# Designing a nanobody against a NadR/Ttd14 AAA domain-containing protein

The site on this NadR/Ttd14 AAA domain-containing protein mixes several kinds of chemistry. Strands, helices and loops place nonpolar side chains among polar groups and charges of both signs. A binder has to cover the greasy surface while compensating any polar group it takes away from water.

Target sequence: MSMKLDPACFRVVITGSESTGKTSLATELAAFFGCPASPEAARLYVEDHPRALTVHDVEPIAQRQTELLQTAIQAGKNLVIHDTDLWSTVLYADYYYRYRSDSLCRDAEALSADLYLLCDIDLPWMPDPPFRDQGESDNRAVLHARFIEMLNRHRLSWVTISGLGEERIDLAIRTVEAACRTQGVLT

Starting nanobody (VHH): QVQLQESGGGLVAAGGSLRLSCAASGNKDKFNAMGWYRQAPGKERELVASITIFGIAAYADSVKGRFTISRDNAKNTVYLAMASLKPEDTAVYYCAAGWGGINPRNVSRHFPPDYWGQGTQVTVSS

Backbone model:
Amino acid sequence: MSMKLDPACFRVVITGSESTGKTSLATELAAFFGCPASPEAARLYVEDHPRALTVHDVEPIAQRQTELLQTAIQAGKNLVIHDTDLWSTVLYADYYYRYRSDSLCRDAEALSADLYLLCDIDLPWMPDPPFRDQGESDNRAVLHARFIEMLNRHRLSWVTISGLGEERIDLAIRTVEAACRTQGVLT
Amino acid sequence: QVQLQESGGGLVAAGGSLRLSCAASGNKDKFNAMGWYRQAPGKERELVASITIFGIAAYADSVKGRFTISRDNAKNTVYLAMASLKPEDTAVYYCAAGWGGINPRNVSRHFPPDYWGQGTQVTVSS
């Protein structure tokens, strides 16, 4: 049976490295379109387990991410916004722990979205504060390139969302509107 | 075998208009991105415009407001409507396609084409 439960449902994933405003963008898009959304499982997991993550957390996070994606899809709307998906779990598991699971990759593929909005690391001379966990410019640039490589390798449709404040939100809204119009999705 | 076939090039007076077309064939999956590059004599090939399967377009600053890229997914074809042409637009225009995405704010990033057309000459006379 297909992991995709509603082929008429258009799904958009907000993805990218940490500290790029993914969660706020996903929240604003879902509010603007009045559509279901799913949160990032890793964020919720860390709130429940306030400690450094290890490789043993990868599969529990993946299971929770799967459940969150499926819950949003089953809400019965023609548009769904996801704050990340299993492809983020695949990438981070490999990057931080060198953990590579064929079943995780198959699950990520089966639950792939229609459109990926890749949050830019925003202007090379506007660095993040130096004391954030994954906010250093060098780490974000490496992860950003890794996301692009992964999206390309798996032939996922993606667009970079860049800019600051309202311009960033407006670009994301226009991008989703254009995609919905092209696919005949009523918003 | 994937092929990209350009048409619509030619000679046009400054201020004139031209419409390029590029039909793709032989691809099993539709390309995420299609676009146009150009190369003037002695210059490096540069991205002119690109468009995703969902109609999201990006333009080089030098052509913004004058060129319009569009795409017909059913015909597997991309178009470049060029208006207000200038002599500096003279170049060989290449159709390009691939599975990478686009960056609407920086056309020089994030569109590595997997396939190229043979090119079509556009010459703008003063």

All structures and binding outcomes here are computer predictions, not measurements. Residues are numbered sequentially along each chain, without an antibody numbering scheme. Each round makes a mutation in the baseline, the best binder so far, which changes only when a mutation is said to be carried forward.

1. In the binder's CDR3 loop, Trp99 rests against target Arg155. Does mutating tryptophan 99 to lysine affect binding? Prediction: It seems to, and binding weakens sharply. No reliable bound structure emerges. A likely reason is that a broad aromatic ring makes a good partner for arginine, whereas lysine offers little surface and brings a repelling charge.

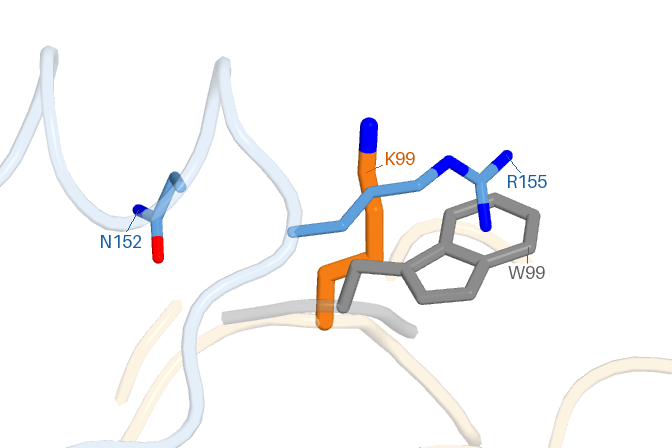
Tryptophan 99 to lysine near target Asn152 and Arg155, with the old side chain gray, the new one orange and target residues blue. These views use one predicted model apiece and draw its polar contacts as dashes; some don't hold up in repeat predictions, and the text doesn't count them.

2. Gly55, in the binder's CDR2, only grazes target Thr182. Would mutating glycine 55 to phenylalanine improve on the baseline? Prediction: No, it is a large setback. The binder can no longer be placed with confidence. There may be no room for a ring, or the loop may need a backbone shape that glycine adopts most easily.

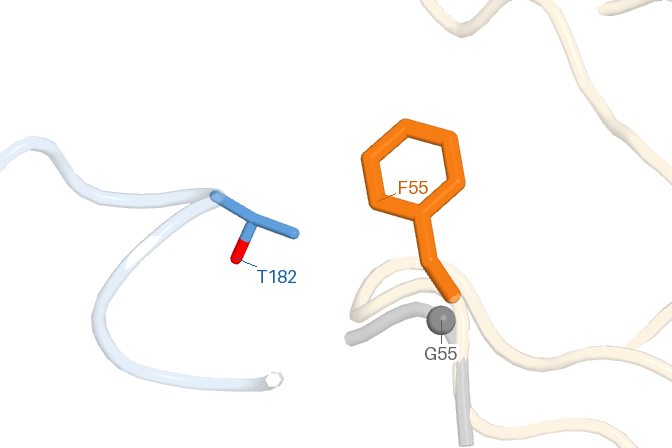
Glycine 55 to phenylalanine, with target Thr182.

3. The binder's Pro104, in CDR3, lies against Val159 on a target strand. Does mutating proline 104 to valine leave less affinity than the baseline has? Prediction: Yes, far less. The variant has no convincing binding position. Valine is also nonpolar, so the loss probably reflects the proline ring's shape and its restraint on the backbone.

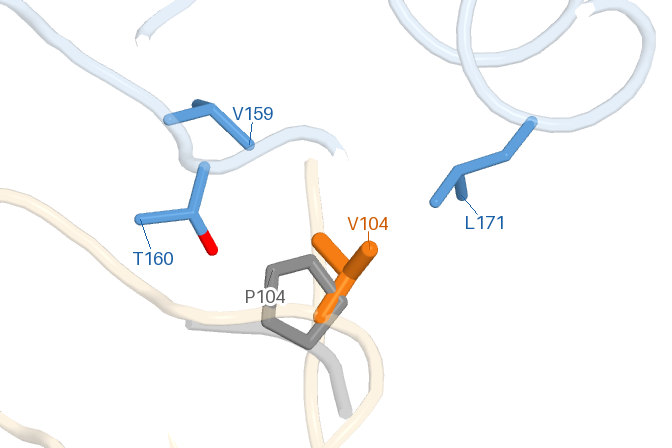
Proline 104 to valine, with target Val159, Thr160 and Leu171.

4. Phe54 of CDR2 nestles among target Phe10, Asp114, Leu115, Ser157, Ala179 and Gln183, and its backbone hydrogen-bonds to target Thr182. Does mutating phenylalanine 54 to glycine change binding? Prediction: Apparently so, as binding becomes much weaker. The arrangement of the complex is now uncertain. Removing the ring presumably empties a largely nonpolar pocket that anchors this loop.

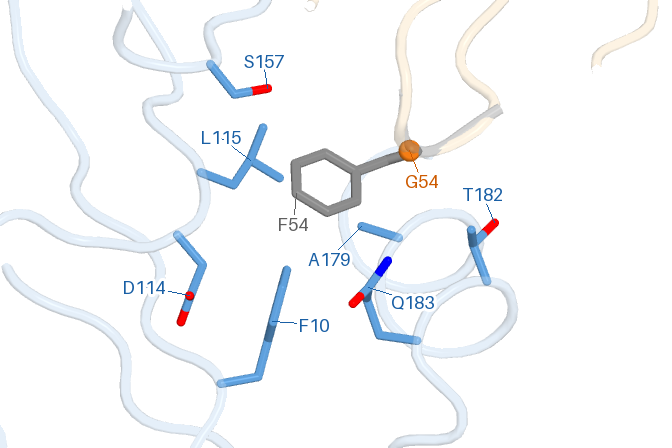
Phenylalanine 54 to glycine, with the variant laid onto the earlier pose among target Phe10, Asp114, Leu115, Ser157, Ala179, Thr182 and Gln183.

5. Ile56, also in CDR2, contacts target Val159 and Thr175, spanning a strand and a helix. Would mutating isoleucine 56 to leucine give a better binder? Prediction: No, a much poorer one. No dependable complex is found, although the two side chains are the same size. This suggests that the fit depends on isoleucine's branch next to the backbone.

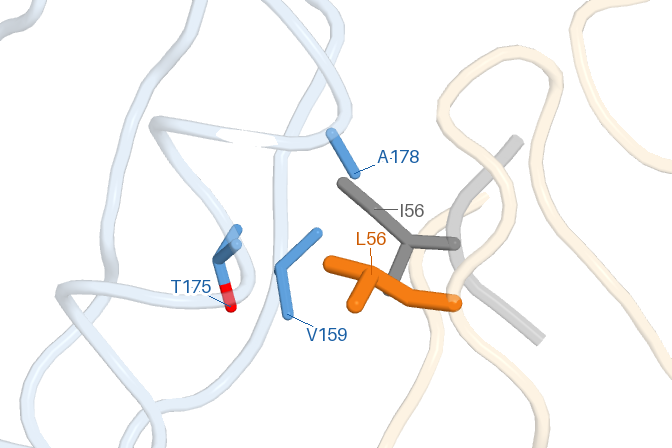
Isoleucine 56 to leucine, with target Val159, Thr175 and Ala178.

6. Ile102 of CDR3 shares a backbone-to-backbone hydrogen bond with target Thr160. Does mutating isoleucine 102 to leucine cost affinity? Prediction: Yes, the variant retains less. The hydrogen bond survives, so the contacts do not explain the loss. Isoleucine may better support the extended backbone needed to pair with a strand.

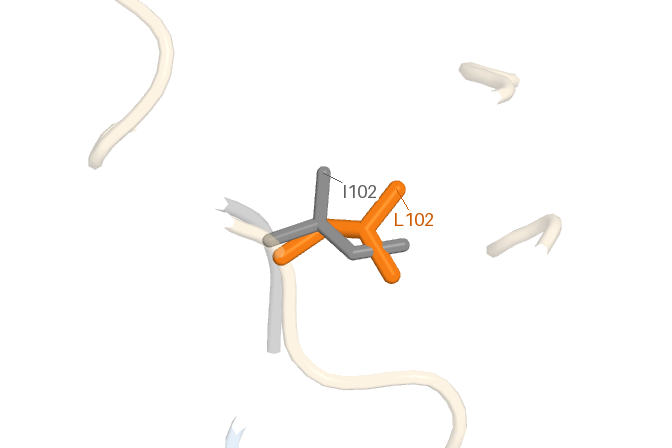
Isoleucine 102 to leucine, with no target residue near enough to draw.

7. His110 of CDR3 leans on target Ile148 and Trp158. Does mutating histidine 110 to methionine affect binding? Prediction: It seems to, and binding weakens. Met110 finds no lasting contact, and a new salt bridge from the binder's Asp114 to target Arg155 does not make up the difference. A flat ring probably suits this patch better than a flexible chain.

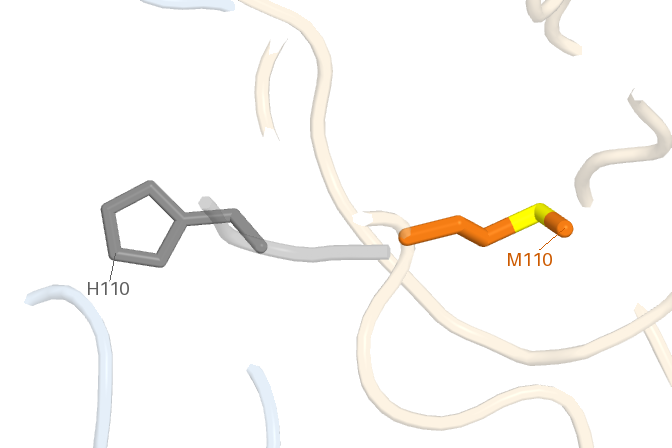
Histidine 110 to methionine, with the old binder laid onto the new pose and no target residue near enough to draw.

8. In CDR1, Asn32 hydrogen-bonds to Ser157 on a target loop. Would mutating asparagine 32 to serine improve on the baseline? Prediction: Yes, it is an improvement. Ser32 sits against Ser157 without that hydrogen bond, so a smaller polar side chain may simply fit more comfortably. The mutation is carried forward into the baseline.

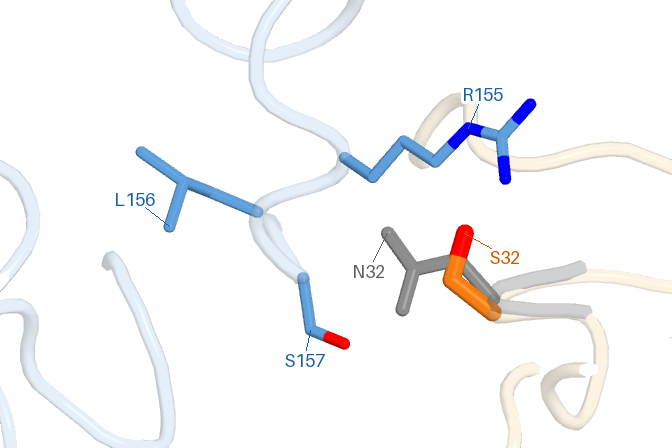
Asparagine 32 to serine, with target Arg155, Leu156 and Ser157.

9. Gly101 of CDR3 lightly brushes target Asn152 and Trp158. Does mutating glycine 101 to tryptophan leave less affinity? Prediction: Yes, much less. The binder has no well-defined position on the target. The bulky ring may crowd the target strand where the binder's next residue pairs with it.

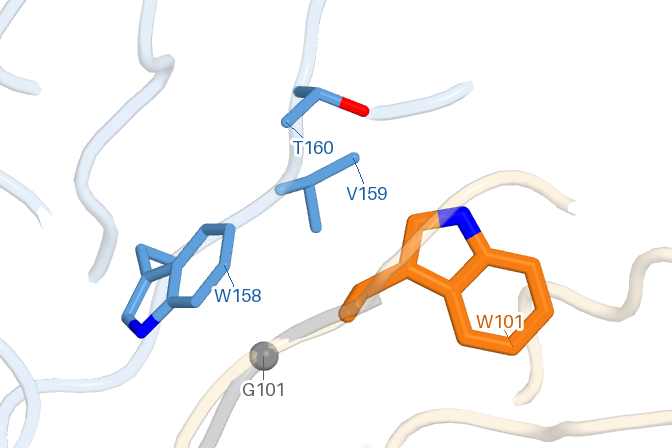
Glycine 101 to tryptophan, with target Trp158, Val159 and Thr160.

10. Phe111 of CDR3 makes no persistent contact with the target. Does mutating phenylalanine 111 to leucine matter for binding? Prediction: It appears to, as binding weakens. Leu111 gains contact with target Ile148 and Asn152, which does not account for a loss. Perhaps the phenylalanine helps to shape the binder's own loop.

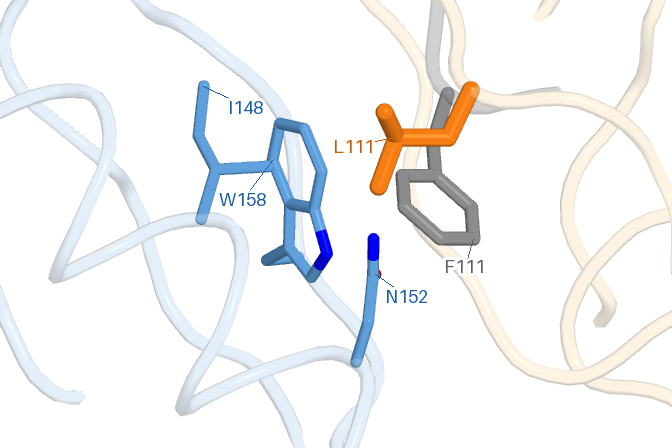
Phenylalanine 111 to leucine, with target Ile148, Asn152 and Trp158.

11. Asn103 of CDR3 lies against target Thr160. Would mutating asparagine 103 to histidine make a better binder? Prediction: No, it is a setback. His103 keeps that contact and hydrogen-bonds to target Asp120 and Thr160, while the binder's Phe54 picks up contact with target Ser157. These gains leave the result unexplained, though new hydrogen bonds need not repay the cost of displacing water.

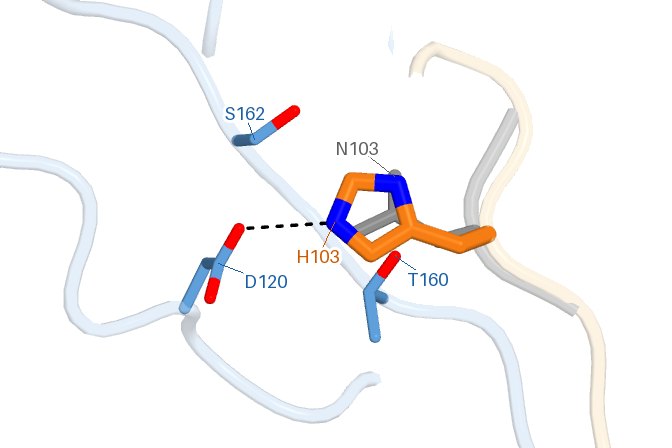
Asparagine 103 to histidine, with target Asp120, Thr160 and Ser162.

12. The binder's Gly101 remains in marginal contact with target Asn152 and Trp158. Does mutating glycine 101 to phenylalanine reduce affinity? Prediction: Yes, greatly. As with tryptophan, no trustworthy complex results. Both rings may be too large, or the loop may depend on glycine's backbone freedom.

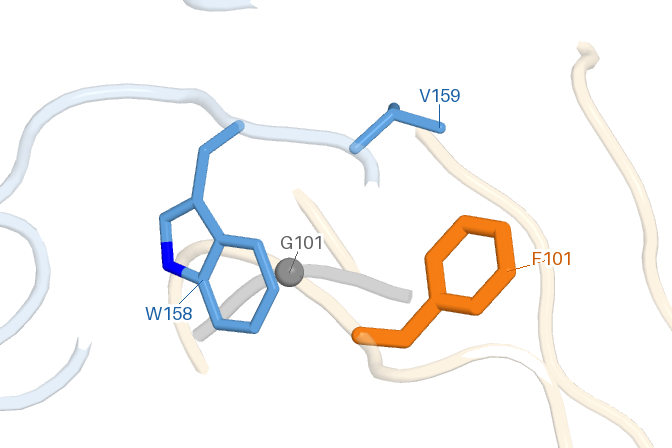
Glycine 101 to phenylalanine, with target Trp158 and Val159.

13. Arg105 of CDR3 forms a salt bridge with target Glu167 and hydrogen-bonds to the target backbone at Ser162 and Glu167. It also touches target Leu171 and sits near the like charge of target Arg174. Does mutating arginine 105 to aspartate affect binding? Prediction: It seems to, and binding weakens. Asp105 keeps only the Leu171 contact. It is probably too short for the hydrogen bonds, and its charge cannot pair with glutamate.

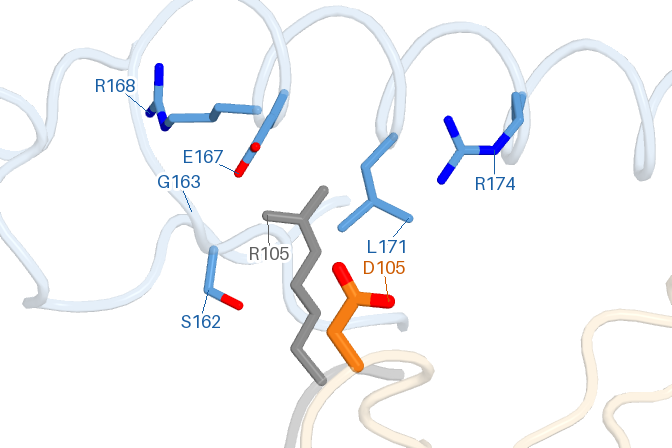
Arginine 105 to aspartate, with target residues including Ser162, Glu167, Leu171 and Arg174.

14. The binder's Trp99 still rests on target Arg155. Would mutating tryptophan 99 to glutamate improve on the baseline? Prediction: No, it is a severe setback. Despite the chance of a salt bridge, no credible bound arrangement appears. Since both charges fare badly here, losing the ring is a likelier cause than repulsion alone.

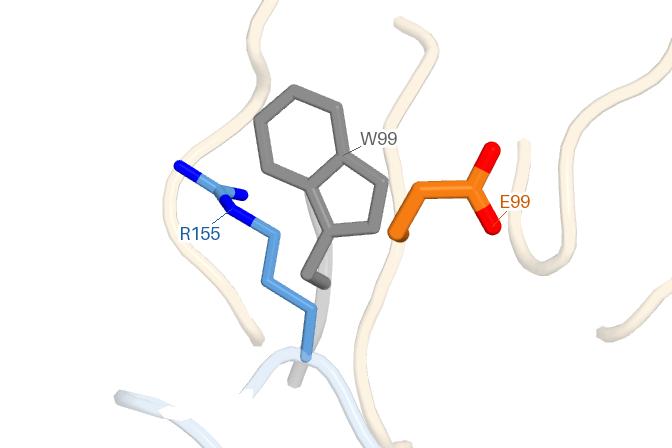
Tryptophan 99 to glutamate, with target Arg155.

15. Ser32 of CDR1 sits against target Ser157. Does mutating serine 32 to glycine leave less affinity? Prediction: Yes, the variant retains less. Gly32 has no stable contact with the target. Serine may be a useful middle size, easier to accommodate than asparagine while giving more surface and less flexibility than glycine.

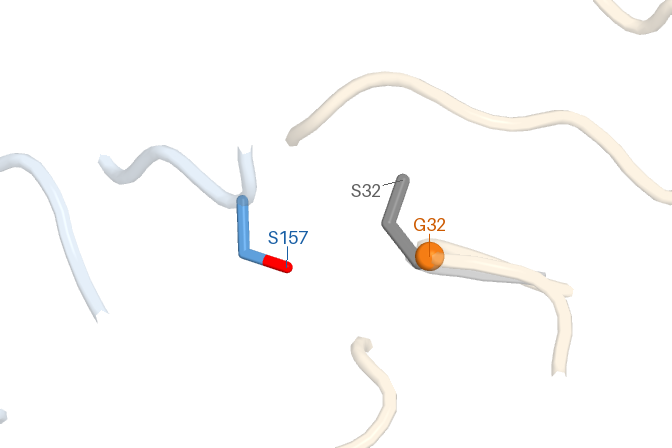
Serine 32 to glycine, with target Ser157.

16. The binder's Asn103 contacts target Thr160. Does mutating asparagine 103 to aspartate change binding? Prediction: It seems to, and binding improves greatly. Asp103 stays against Thr160, although close to the like charge of target Asp120. The binder's Arg109 gains a salt bridge to Asp120 and its Arg105 a hydrogen bond to target Ser162, while its Ser32 loses contact with target Ser157. Aspartate, unlike histidine, keeps asparagine's size, and its charge may help position the two arginines. The mutation is carried forward.

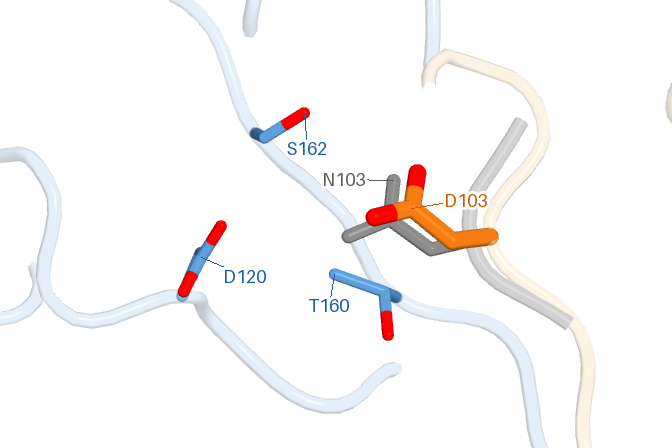
Asparagine 103 to aspartate, with target Asp120, Thr160 and Ser162.

17. In this baseline too, the binder's Trp99 lies against target Arg155. Would mutating tryptophan 99 to glutamine be an improvement? Prediction: No, it is a major setback. Gln99 still touches Arg155 and the binder's Pro112 reaches target Asn152, but its Pro104 and Arg105 both lose target Leu171. A neutral replacement thus joins the charged ones, suggesting that the large ring helps seat the whole loop.

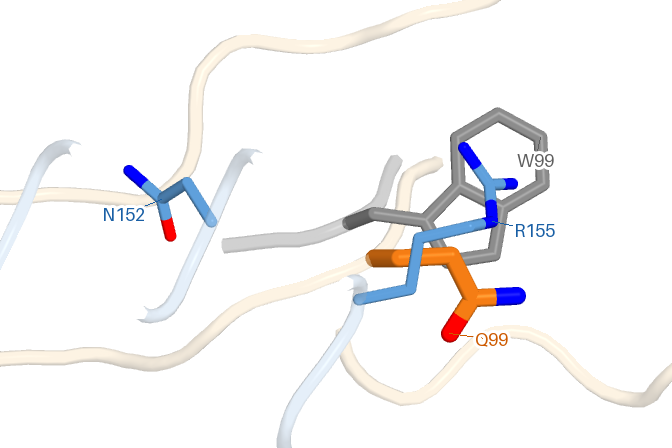
Tryptophan 99 to glutamine, with target Asn152 and Arg155.

18. The backbone of the binder's Ile102 now hydrogen-bonds to the target backbone at both Trp158 and Thr160. Does mutating isoleucine 102 to glycine cost affinity? Prediction: Yes, a great deal. Gly102 keeps only the Thr160 bond. The binder's Ile56 also loses target Val159, and its Arg105 loses the hydrogen bond to target Ser162. Isoleucine, leucine and glycine rank in the order of their preference for strands, so this side chain probably steadies the backbone.

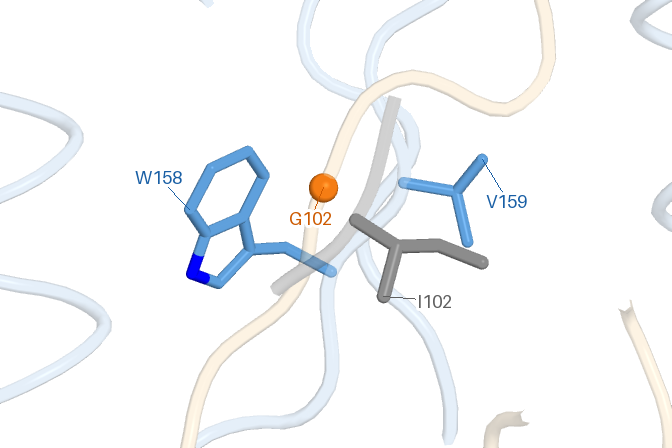
Isoleucine 102 to glycine, with target Trp158 and Val159.

The best design combines asparagine 32 to serine with asparagine 103 to aspartate. It is predicted to bind far better than the starting nanobody, and its interface is modelled with confidence.

Final sequence: QVQLQESGGGLVAAGGSLRLSCAASGNKDKFSAMGWYRQAPGKERELVASITIFGIAAYADSVKGRFTISRDNAKNTVYLAMASLKPEDTAVYYCAAGWGGIDPRNVSRHFPPDYWGQGTQVTVSS

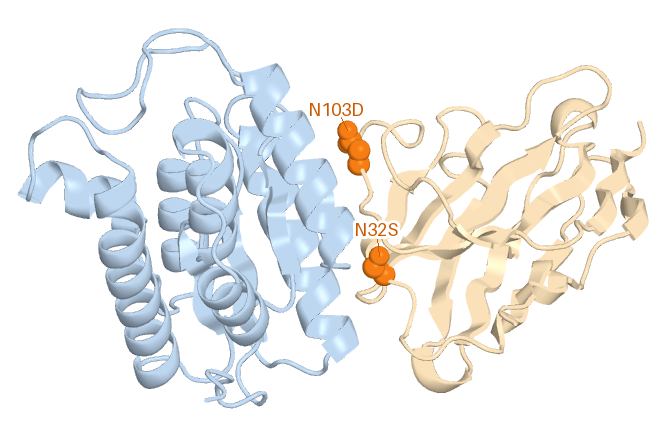
The final complex, with the target pale blue, the binder pale orange and the changed side chains, Ser32 and Asp103, as orange spheres.

For this target, the predictions favor a binder that pairs with the strand from Trp158 to Thr160 and fits closely around it. In CDR2, that means aromatic Phe54 in the pocket by target Phe10 and Leu115, with branched Ile56 against target Val159 and Thr175. In CDR3, it means strand-favoring Ile102, rigid Pro104, the broad ring of Trp99 on target Arg155, and His110 against target Ile148 and Trp158.

Around this core, the favored binder has a small serine at 32 and a compact acid at 103. Its Arg105, Arg109 and Asp29 form modelled salt bridges with target Glu167, Asp120 and Arg155 respectively, though only Arg105 is tested by mutation.

The predictions argue against aromatic rings at the binder's Gly55 and Gly101, histidine at 103, charge reversal at 105, and removal of the rings at 54, 99, 104, 110 or 111. Even leucine for isoleucine is disfavored at 56 and 102, and extra contacts alone are no reason to expect tighter binding.